# Reading a nanobody interface against a HAD hydrolase

The target is HAD hydrolase family IA variant 1 from Eubacteriales, possibly just one domain of it, and the binder is a 116-residue nanobody. All structures and binding outcomes here are computed, not measured.

Target sequence: MIKNYIWDFDGMLFDSYPHITSAFLKALADFGIEADYDEAKAQLEISYATAYAYYGAGEEIRERHRQYEHDYGLRPIAVPFEHTASTLAAIVASGGRNYLYTHRGHESTYHYLNEYDIERYFSGGVDSSMNFPSKPAPDAVEWICGTYGLDKGETMMIGDREIDVLSGKNAGVYGCLFTRKENVATAADFIIGDIAEVTEVKP

Starting nanobody: EVQLVESGGGLVQAGGSLRLSCAASGSISGITAMGWYRQAPGKQRVVVASINIEGSAYYSNSVKGRFTISRDNAKNTVYLQMNSLKPEDTAVYYCWLEKRFFTQYWGQGTQVTVSS

The predicted pose of the binder on its target:
């Protein structure tokens, strides 16, 4: 039985990529670069580094992108997925625990968790301010397990990208991929199409 | 507000030992974990060891078997016993404390210098 749930943030708990993409398009436009929304979003969903390379975004554009991302009123605003809050609450009510593992910075993460009143459902986590090696390296998941005394056999890393799954599996915990795509090649132990399904997986 | 005061740093020869301590004061209710990070010159601050209130501990691979973290819950103090020190351990060591809801606090740091 899974008792410890380690969550990615972007594209997993929050439908944040529309906001991230709109901020990026605005930054690109400030420097005379026109970009297609769907194309830019696809690159950002791979990684920021991929998107920046794809559009030749130098440091000035990257800084402008960060500025626009921190304009939390920039539409479309980042919102949690429909079942994010109820799933986190149900895990706590059943005696489980939620942990966060995100490459997002501390201030931005805390802003969203507090704005939507879901920070109380978390027992701890890792954000980029803690300087762990990036996913898929196991280091942050190992730190979460060691620091909070988690049994790896009852622990699962959940995310929308293969690097999330691998960061968990490389640390010796279960990996869960959140996707609605069919026939996905993945190392994940479980695949879910809705956040609420996460409590139904059987290891 | 939480204040963290480190002590125990200094200069030591390779192979030697030091014991760091960090006392927490102020609004200390709700502590979930305490620990140590270090920052070598020109590098980012990285985890060394951490411990939760129940005594569960994490050690980075570079210090496993040489360093021991412990805490005195009555004094709200965390200790780092550093044995078999190497020149590579030379850094500023920062006490770290986490409270519920992702609230983190950092000490001012204490210098550890390991001479070869």
């Amino acid at each position: 039985m899974i008792k410890n749930y380690i969550w990615d943030f972007d594209g997993m708990l929050f439908d944040s990529y529309p906001h991230i993409t709109s901020a990026f398009l605005k930054a690109l436009a400030d420097f005379g670069i026109e970009a297609d929304y769907d194309e830019a979003k696809a690159q950002l969903e791979i990684s920021y580094a991929t998107a920046y390379a794809y559009y030749g975004a130098g440091e000035e554009i990257r800084e402008r992108h960060r500025q626009y991302e921190h304009d939390y009123g920039l539409r479309p605003i980042a919102v949690p997925f429909e079942h994010t809050a109820s799933t986190l609450a149900a895990i706590v009510a059943s005696g489980g625990r939620n942990y966060l593992y995100t490459h997002r910075g501390h201030e931005s993460t805390y802003h969203y968790l507090n704005e939507y009143d879901i920070e109380r459902y978390f027992s701890g986590g890792v954000d980029s301010s803690m300087n762990f090696p990036s996913k898929p390296a196991p280091d942050a998941v190992e730190w979460i397990c060691g620091t909070y005394g988690l049994d790896k056999g009852e622990t699962m890393m959940i995310g929308d990208r293969e690097i999330d799954v691998l960061s968990g599996k490389n640390a010796g915990v279960y990996g869960c991929l959140f996707t609605r795509k069919e026939n996905v090649a993945t190392a994940a132990d479980f695949i879910i199409g809705d956040i609420a399904e996460v409590t139904e997986v059987k290891p | 507000e939480v204040q963290l005061v480190e002590s125990g740093g200094g200069l030591v020869q390779a192979g030697g030992s030091l014991r760091l301590s960090c006392a927490a004061s102020g609004s200390i209710s709700g502590i979930t974990a305490m620990g140590w990070y270090r920052q070598a010159p020109g590098k980012q601050r990285v985890v060394v060891a951490s411990i939760n209130i129940e005594g569960s501990a994490y050690y980075s691979n570079s210090v496993k078997g040489r360093f021991t973290i412990s805490r005195d819950n009555a004094k709200n103090t965390v200790y780092l016993q550093m044995n078999s020190l190497k020149p590579e351990d030379t850094a500023v060591y920062y006490c770290w404390l986490e409270k519920r809801f992702f609230t983190q606090y950092w000490g001012q740091g204490t210098q550890v210098t390991v001479s070869s």

Numbering is sequential along each chain, not by an antibody scheme.

The nanobody's CDR2 lies along a target helix. Its S50 hydrogen-bonds to target W143 and T147, N52 to the backbone of target T147, and S56 to the backbone of target G146 and G149, while Y58 rests on target E142, W143 and G146.

In CDR3, W96 meets target W143, E98 hydrogen-bonds to target Y148, and F101 lies against target E119 and R120. Binder F102 nestles among target L100, L113, F122, G124 and G125. Framework residues Q44, R45 and V47 reach target N131, F132 and W143.

Swaps always name binder residues. Each mutant is built on, and compared with, the incumbent: the best design so far.

## Mutant 1

What does T32→K/E54→D/E98→I/T103→D, spread over all three CDRs, do?

Result: The set is predicted to be deleterious, and the starting design stays. Isoleucine cannot make the hydrogen bond that binder E98 formed with target Y148. Binder D103 only grazes target Y110, and positions 32 and 54 have no stable contact before or after. Elsewhere, binder N52 settles against target T147, but Q44, V47 and S56 lose contacts. No single swap can be blamed.

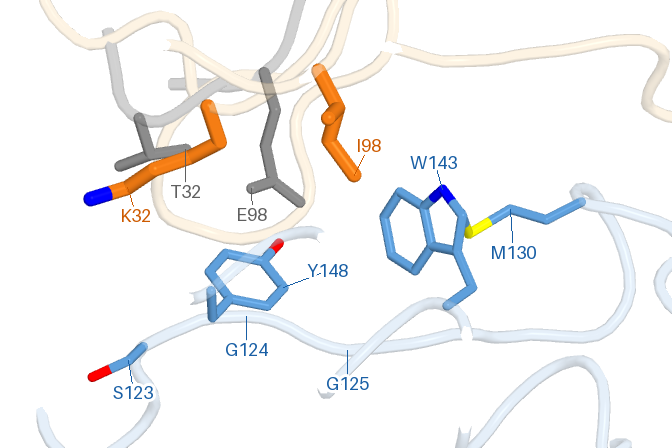
E98→I and T32→K near target M130, W143 and Y148, with old side chains gray, new ones orange and target residues blue. These views use one predicted model apiece and draw its polar contacts as dashes; the discussion ignores those that don't recur across predictions.

## Mutant 2

How does S56→T/Y58→I/F102→Y/Q104→M, in CDR2 and CDR3, fare?

Result: Binding is predicted to weaken greatly, with no reliable pose, so the incumbent stands. The set takes binder Y58's ring off the target helix, branches the hydrogen-bonding S56 and adds a hydroxyl to F102 in largely nonpolar surroundings. Any of these could be costly. Binder Q104 had only marginal contacts.

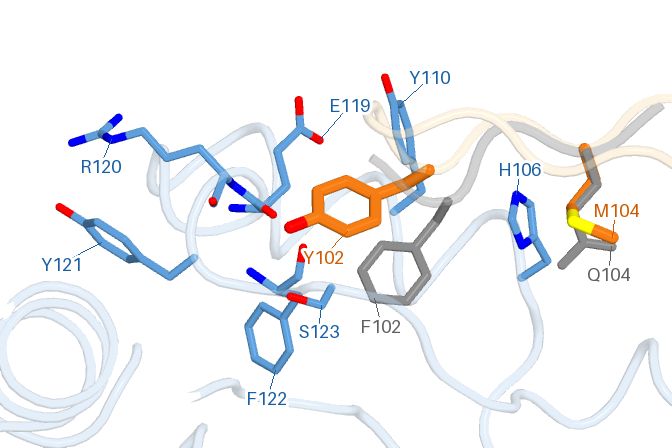
F102→Y and Q104→M laid onto the incumbent's pose, near target H106, Y110 and F122.

## Mutant 3

What happens with S56→T alone?

Result: This swap is predicted to be strongly deleterious and is dropped. The model no longer places the nanobody with confidence. Threonine retains the hydroxyl with which binder S56 reached the backbone of target G146 and G149, so the extra methyl group may be crowding a close approach.

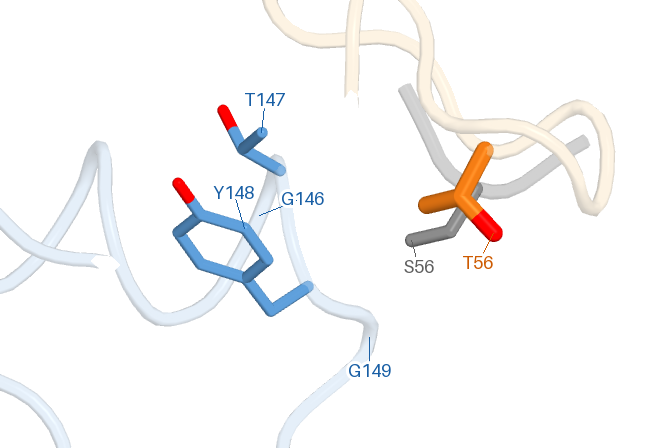
S56→T beside target G146, T147, Y148 and G149.

## Mutant 4

What is the effect of N52→S in CDR2?

Result: It is predicted to be beneficial, and this mutant becomes the incumbent. Serine preserves asparagine's hydrogen bond to the backbone of target T147. Binder S50 now also presses against target W143, while S56 gives up its bond to target G146. The shorter side chain plausibly lets CDR2 seat better on the helix.

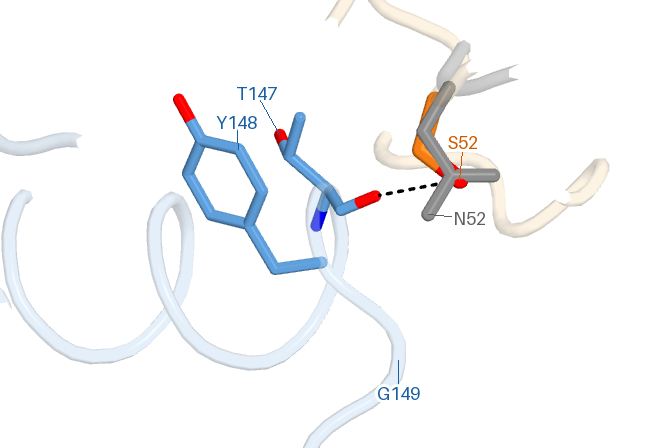
N52→S beside target T147, Y148 and G149.

## Mutant 5

How does S50→Y/S52→D/F101→V/T103→A compare?

Result: A large weakening of binding is predicted, without a dependable pose, and none of the swaps is kept. Binder S50 and S52, both hydrogen-bonded to the target helix, become a bulky ring and an acid. In CDR3, valine shrinks the side chain lying on target E119 and R120, and alanine removes the hydroxyl that binder T103 offers target Y110 in the incumbent. Their effects cannot be separated.

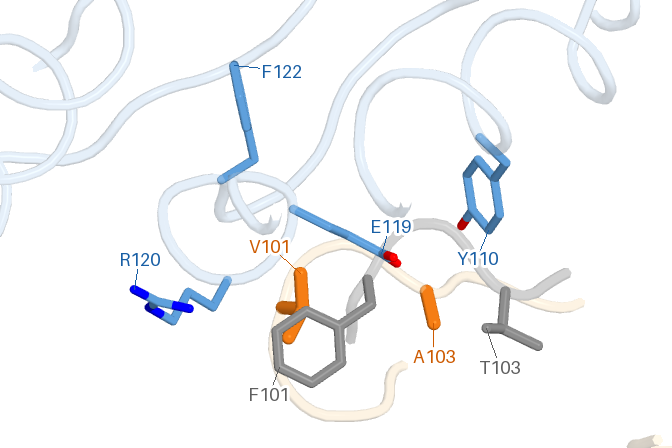
F101→V and T103→A near target Y110, E119, R120 and F122.

## Mutant 6

What follows from A33→H/S50→I/A57→N/R100→V?

Result: The combination is predicted to be highly deleterious and is discarded, having no clear docking position. Binder A33, A57 and R100 only brushed the target. Binder S50 is the likeliest suspect, since isoleucine adds bulk and cannot hydrogen-bond to target W143 or T147, but it is not tested alone.

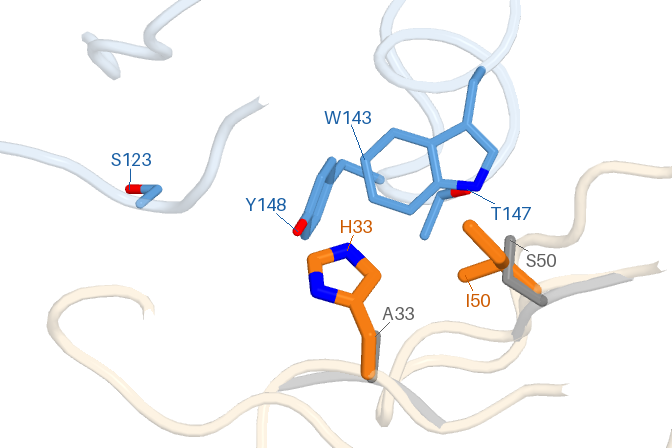
S50→I and A33→H laid onto the incumbent's pose, near target W143, T147 and Y148.

## Mutant 7

What does Y58→E in CDR2 do?

Result: It is predicted to weaken binding sharply, so tyrosine stays. No trustworthy pose emerges. The binder's ring covered target E142, W143, G146 and T147. Glutamate offers no such flat surface and would bring a negative charge near target E142, either of which could explain the loss.

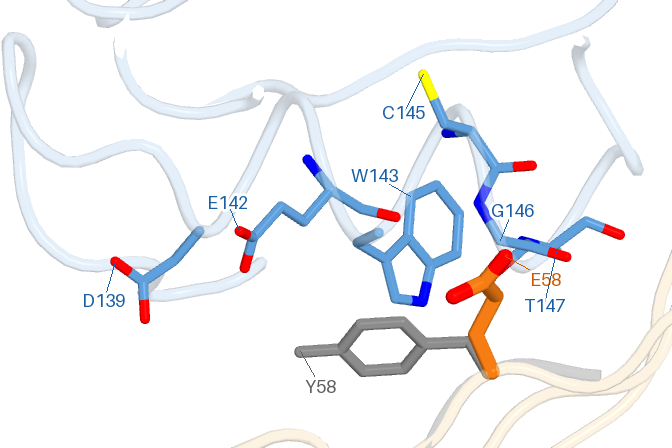
Y58→E laid onto the incumbent's pose, near target E142, W143, G146 and T147.

## Mutant 8

How does S52→V/S56→N/W96→V/T103→Y perform?

Result: The prediction is strongly deleterious, with the pose unresolved, and the incumbent is unchanged. Valine at binder 52 has no hydroxyl for the backbone of target T147, and valine at 96 gives up the large ring resting on target W143. Binder 56 grows, and 103, a hydrogen-bond partner of target Y110, becomes much bulkier. The damage may be shared.

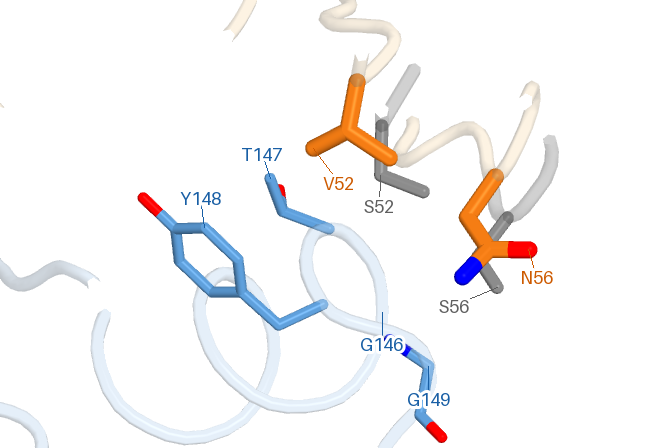
S56→N and S52→V beside target G146, T147, Y148 and G149.

## Mutant 9

What comes of S50→M/S52→E/S56→W/A57→L, all in CDR2?

Result: These swaps are predicted to weaken binding severely and are not carried forward. The nanobody's placement becomes uncertain. Every side chain grows, and the binder hydroxyls bonded to target W143 and T147 disappear. A loop lying this close to a helix probably lacks room for so much bulk.

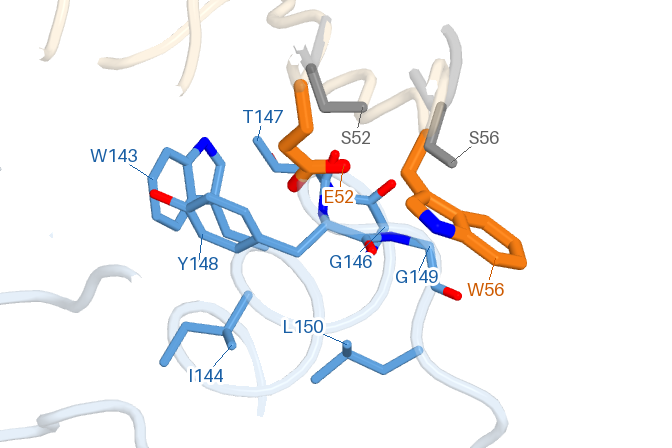
S56→W and S52→E laid onto the incumbent's pose, near target W143 and G146 through G149.

## Mutant 10

What does A57→T/E98→L/F101→I/Q104→L, mostly in CDR3, do?

Result: The set is predicted to strengthen binding, and all four swaps enter the new incumbent. Where binder F101 lay against target E119 and R120, I101 fits among target L100, Y110, E119, F122 and G124. It keeps the hydrogen bond from its backbone to target Y110 and adds one between its backbone and that of target G125.

Binder L104 gives target M130 a nonpolar partner, and framework Y37 joins in, also hydrogen-bonding to that residue's backbone. Binder R100 gains contact with target Y110, and F102 now lies among target L100, H106, T109, Y110 and G125 through D127. Binder T57 remains peripheral.

Binder L98 forfeits the hydrogen bond to target Y148, so that bond is dispensable here, as are some Q44, V47 and F102 contacts. Better nonpolar packing by CDR3 is a reasonable explanation, though this mutant isolates no swap.

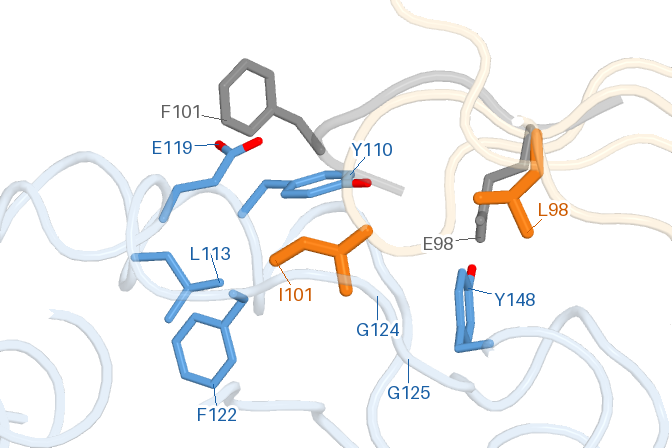
F101→I and E98→L, with the old binder laid onto the new pose, near target Y110, E119, F122, G125 and Y148.

## Mutant 11

What happens when I101→F restores the original residue?

Result: The reversal is predicted to be strongly deleterious, so isoleucine remains. Of the contacts binder I101 made, phenylalanine retains only packing against target E119. Binder R100 loses target Y110 and its salt bridge with target E119, and new contacts by T32 and F102 do not compensate. In this background, the site appears to suit a compact branched side chain better than a ring.

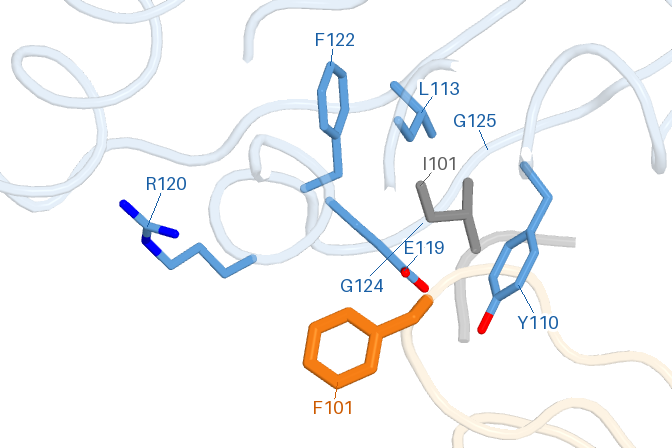
I101→F near target Y110, E119, F122, G124 and G125.

## Mutant 12

How does S50→A/Y58→E/F102→Y/T103→A fare?

Result: Predicted binding is far weaker, no pose is convincing, and the incumbent holds. The alanines remove binder hydroxyls bonded to target W143, T147 and Y110, while tyrosine adds one at the closely surrounded position 102. Y58→E was very costly by itself in an earlier background, so the other swaps cannot be judged here.

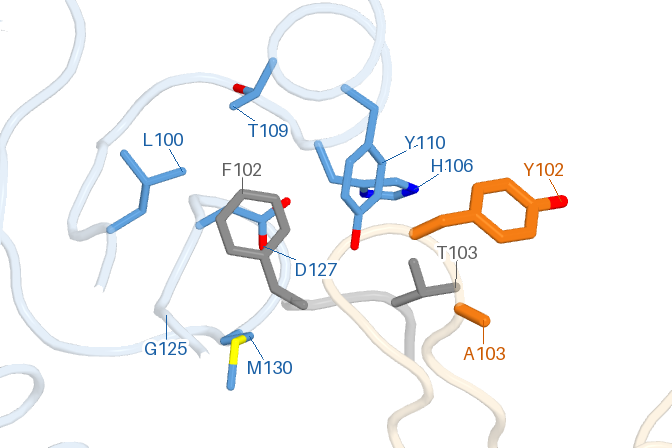
F102→Y and T103→A laid onto the incumbent's pose, near target L100, H106, T109 and Y110.

## Mutant 13

What is the effect of Y58→I alone?

Result: It is predicted to be highly deleterious and is rejected, again with no settled pose. Isoleucine is uncharged, so repulsion from target E142 cannot explain both substitutions at binder 58. The common loss is the tyrosine side chain, whose broad ring probably matters for covering target W143 and G146.

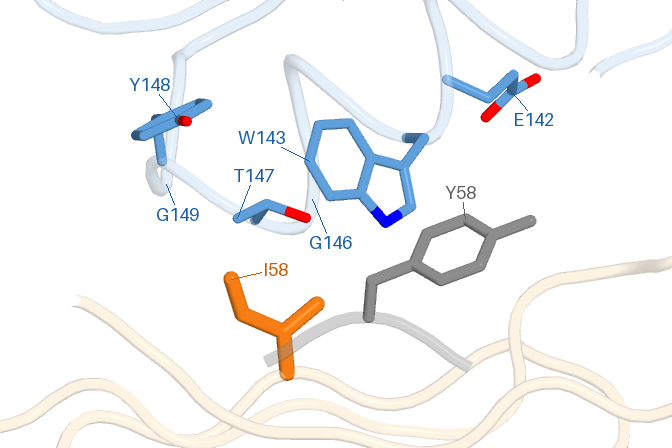
Y58→I near target E142, W143, G146 and T147.

## Mutant 14

What does T57→D in CDR2 change?

Result: The swap is predicted to be neutral, and the incumbent keeps threonine. Either residue at binder 57 only skims target G146 and T147, which may be why an added charge makes so little difference.

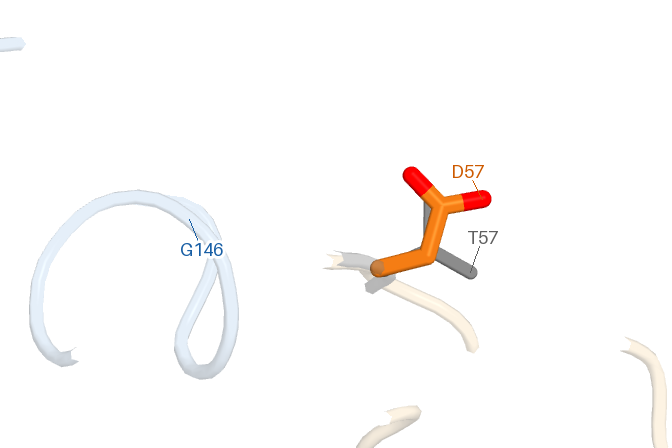
T57→D beside target G146.

## Mutant 15

How does E54→H in CDR2 compare?

Result: It is predicted to weaken binding greatly and is set aside. Binder E54 had no lasting target contact, and histidine merely grazes target T147, yet the pose shifts. Binder S50 and S52 lose their hydrogen bonds to target T147, while S56 and T32 gain contacts with target G146 and Y148, respectively. Position 54 may influence how the loop sits, though its own contacts do not show how.

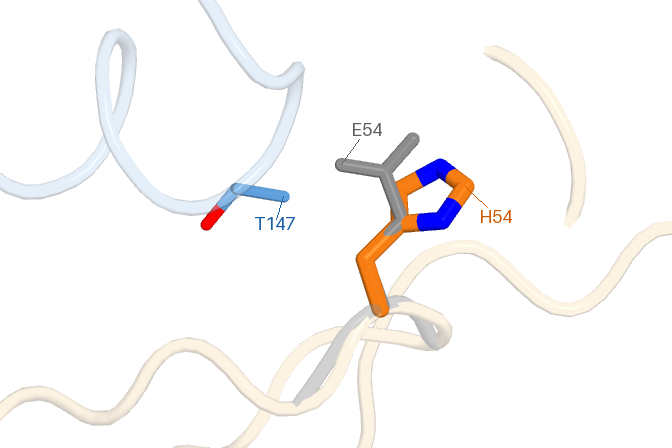
E54→H beside target T147, with the old binder laid onto the new pose.

## Mutant 16

What follows from K99→S in CDR3?

Result: A strongly deleterious effect is predicted, so lysine stays. Binder K99 scarcely reached target Y110, and serine makes no stable contact. However, binder R100 loses target Y110 and the salt bridge to target E119, and I101 loses target L100, while F102 picks up target F122 and G124. The lysine may help hold CDR3 in shape.

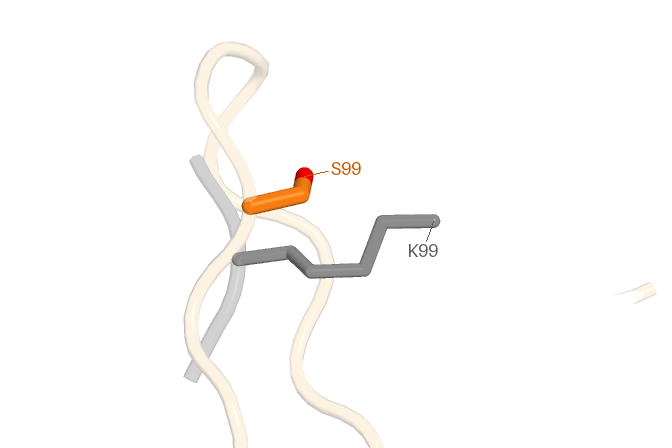
K99→S, with no target residue close enough to be drawn.

## What this target wants from a binder

The best design is mutant 10, which carries N52→S/A57→T/E98→L/F101→I/Q104→L. It has a confidently modelled interface and is predicted to be far better than the start.

Final nanobody: EVQLVESGGGLVQAGGSLRLSCAASGSISGITAMGWYRQAPGKQRVVVASISIEGSTYYSNSVKGRFTISRDNAKNTVYLQMNSLKPEDTAVYYCWLLKRIFTLYWGQGTQVTVSS

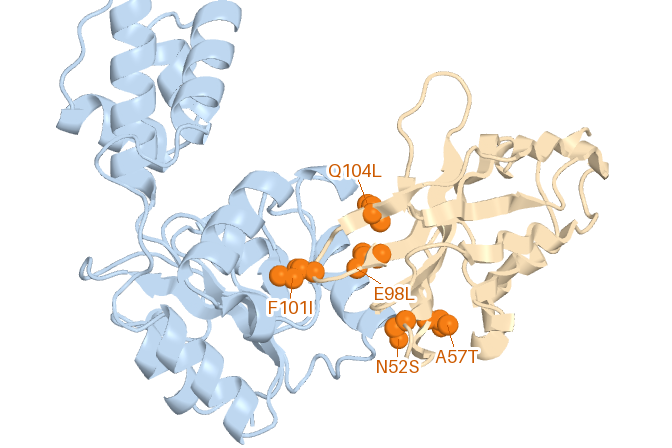
The whole final complex, with the target pale blue, the binder pale orange and side chains that differ from the start as orange spheres.

Along the target helix bearing W143 and T147, the predictions favor small hydroxyl side chains at binder 50 and 52, serine at 56 and tyrosine at 58. Binder W96 also rests on target W143.

Around target L100, Y110 and G125, they favor isoleucine at binder 101. The best design flanks it with R100, salt-bridged to target E119, a well-packed F102, and T103, hydrogen-bonded to target Y110. Binder L104 and Y37 cover target M130, with R45 and V47 meeting target N131 and F132. Apart from I101, these residues are not tested singly.

The predictions argue against enlarging binder 56, removing the ring at 58 or returning one to 101, and, less directly, against bulk at 50 and 52. Sparse contact does not guarantee freedom: binder 57 tolerates aspartate, but E54→H and K99→S are both predicted to weaken binding greatly.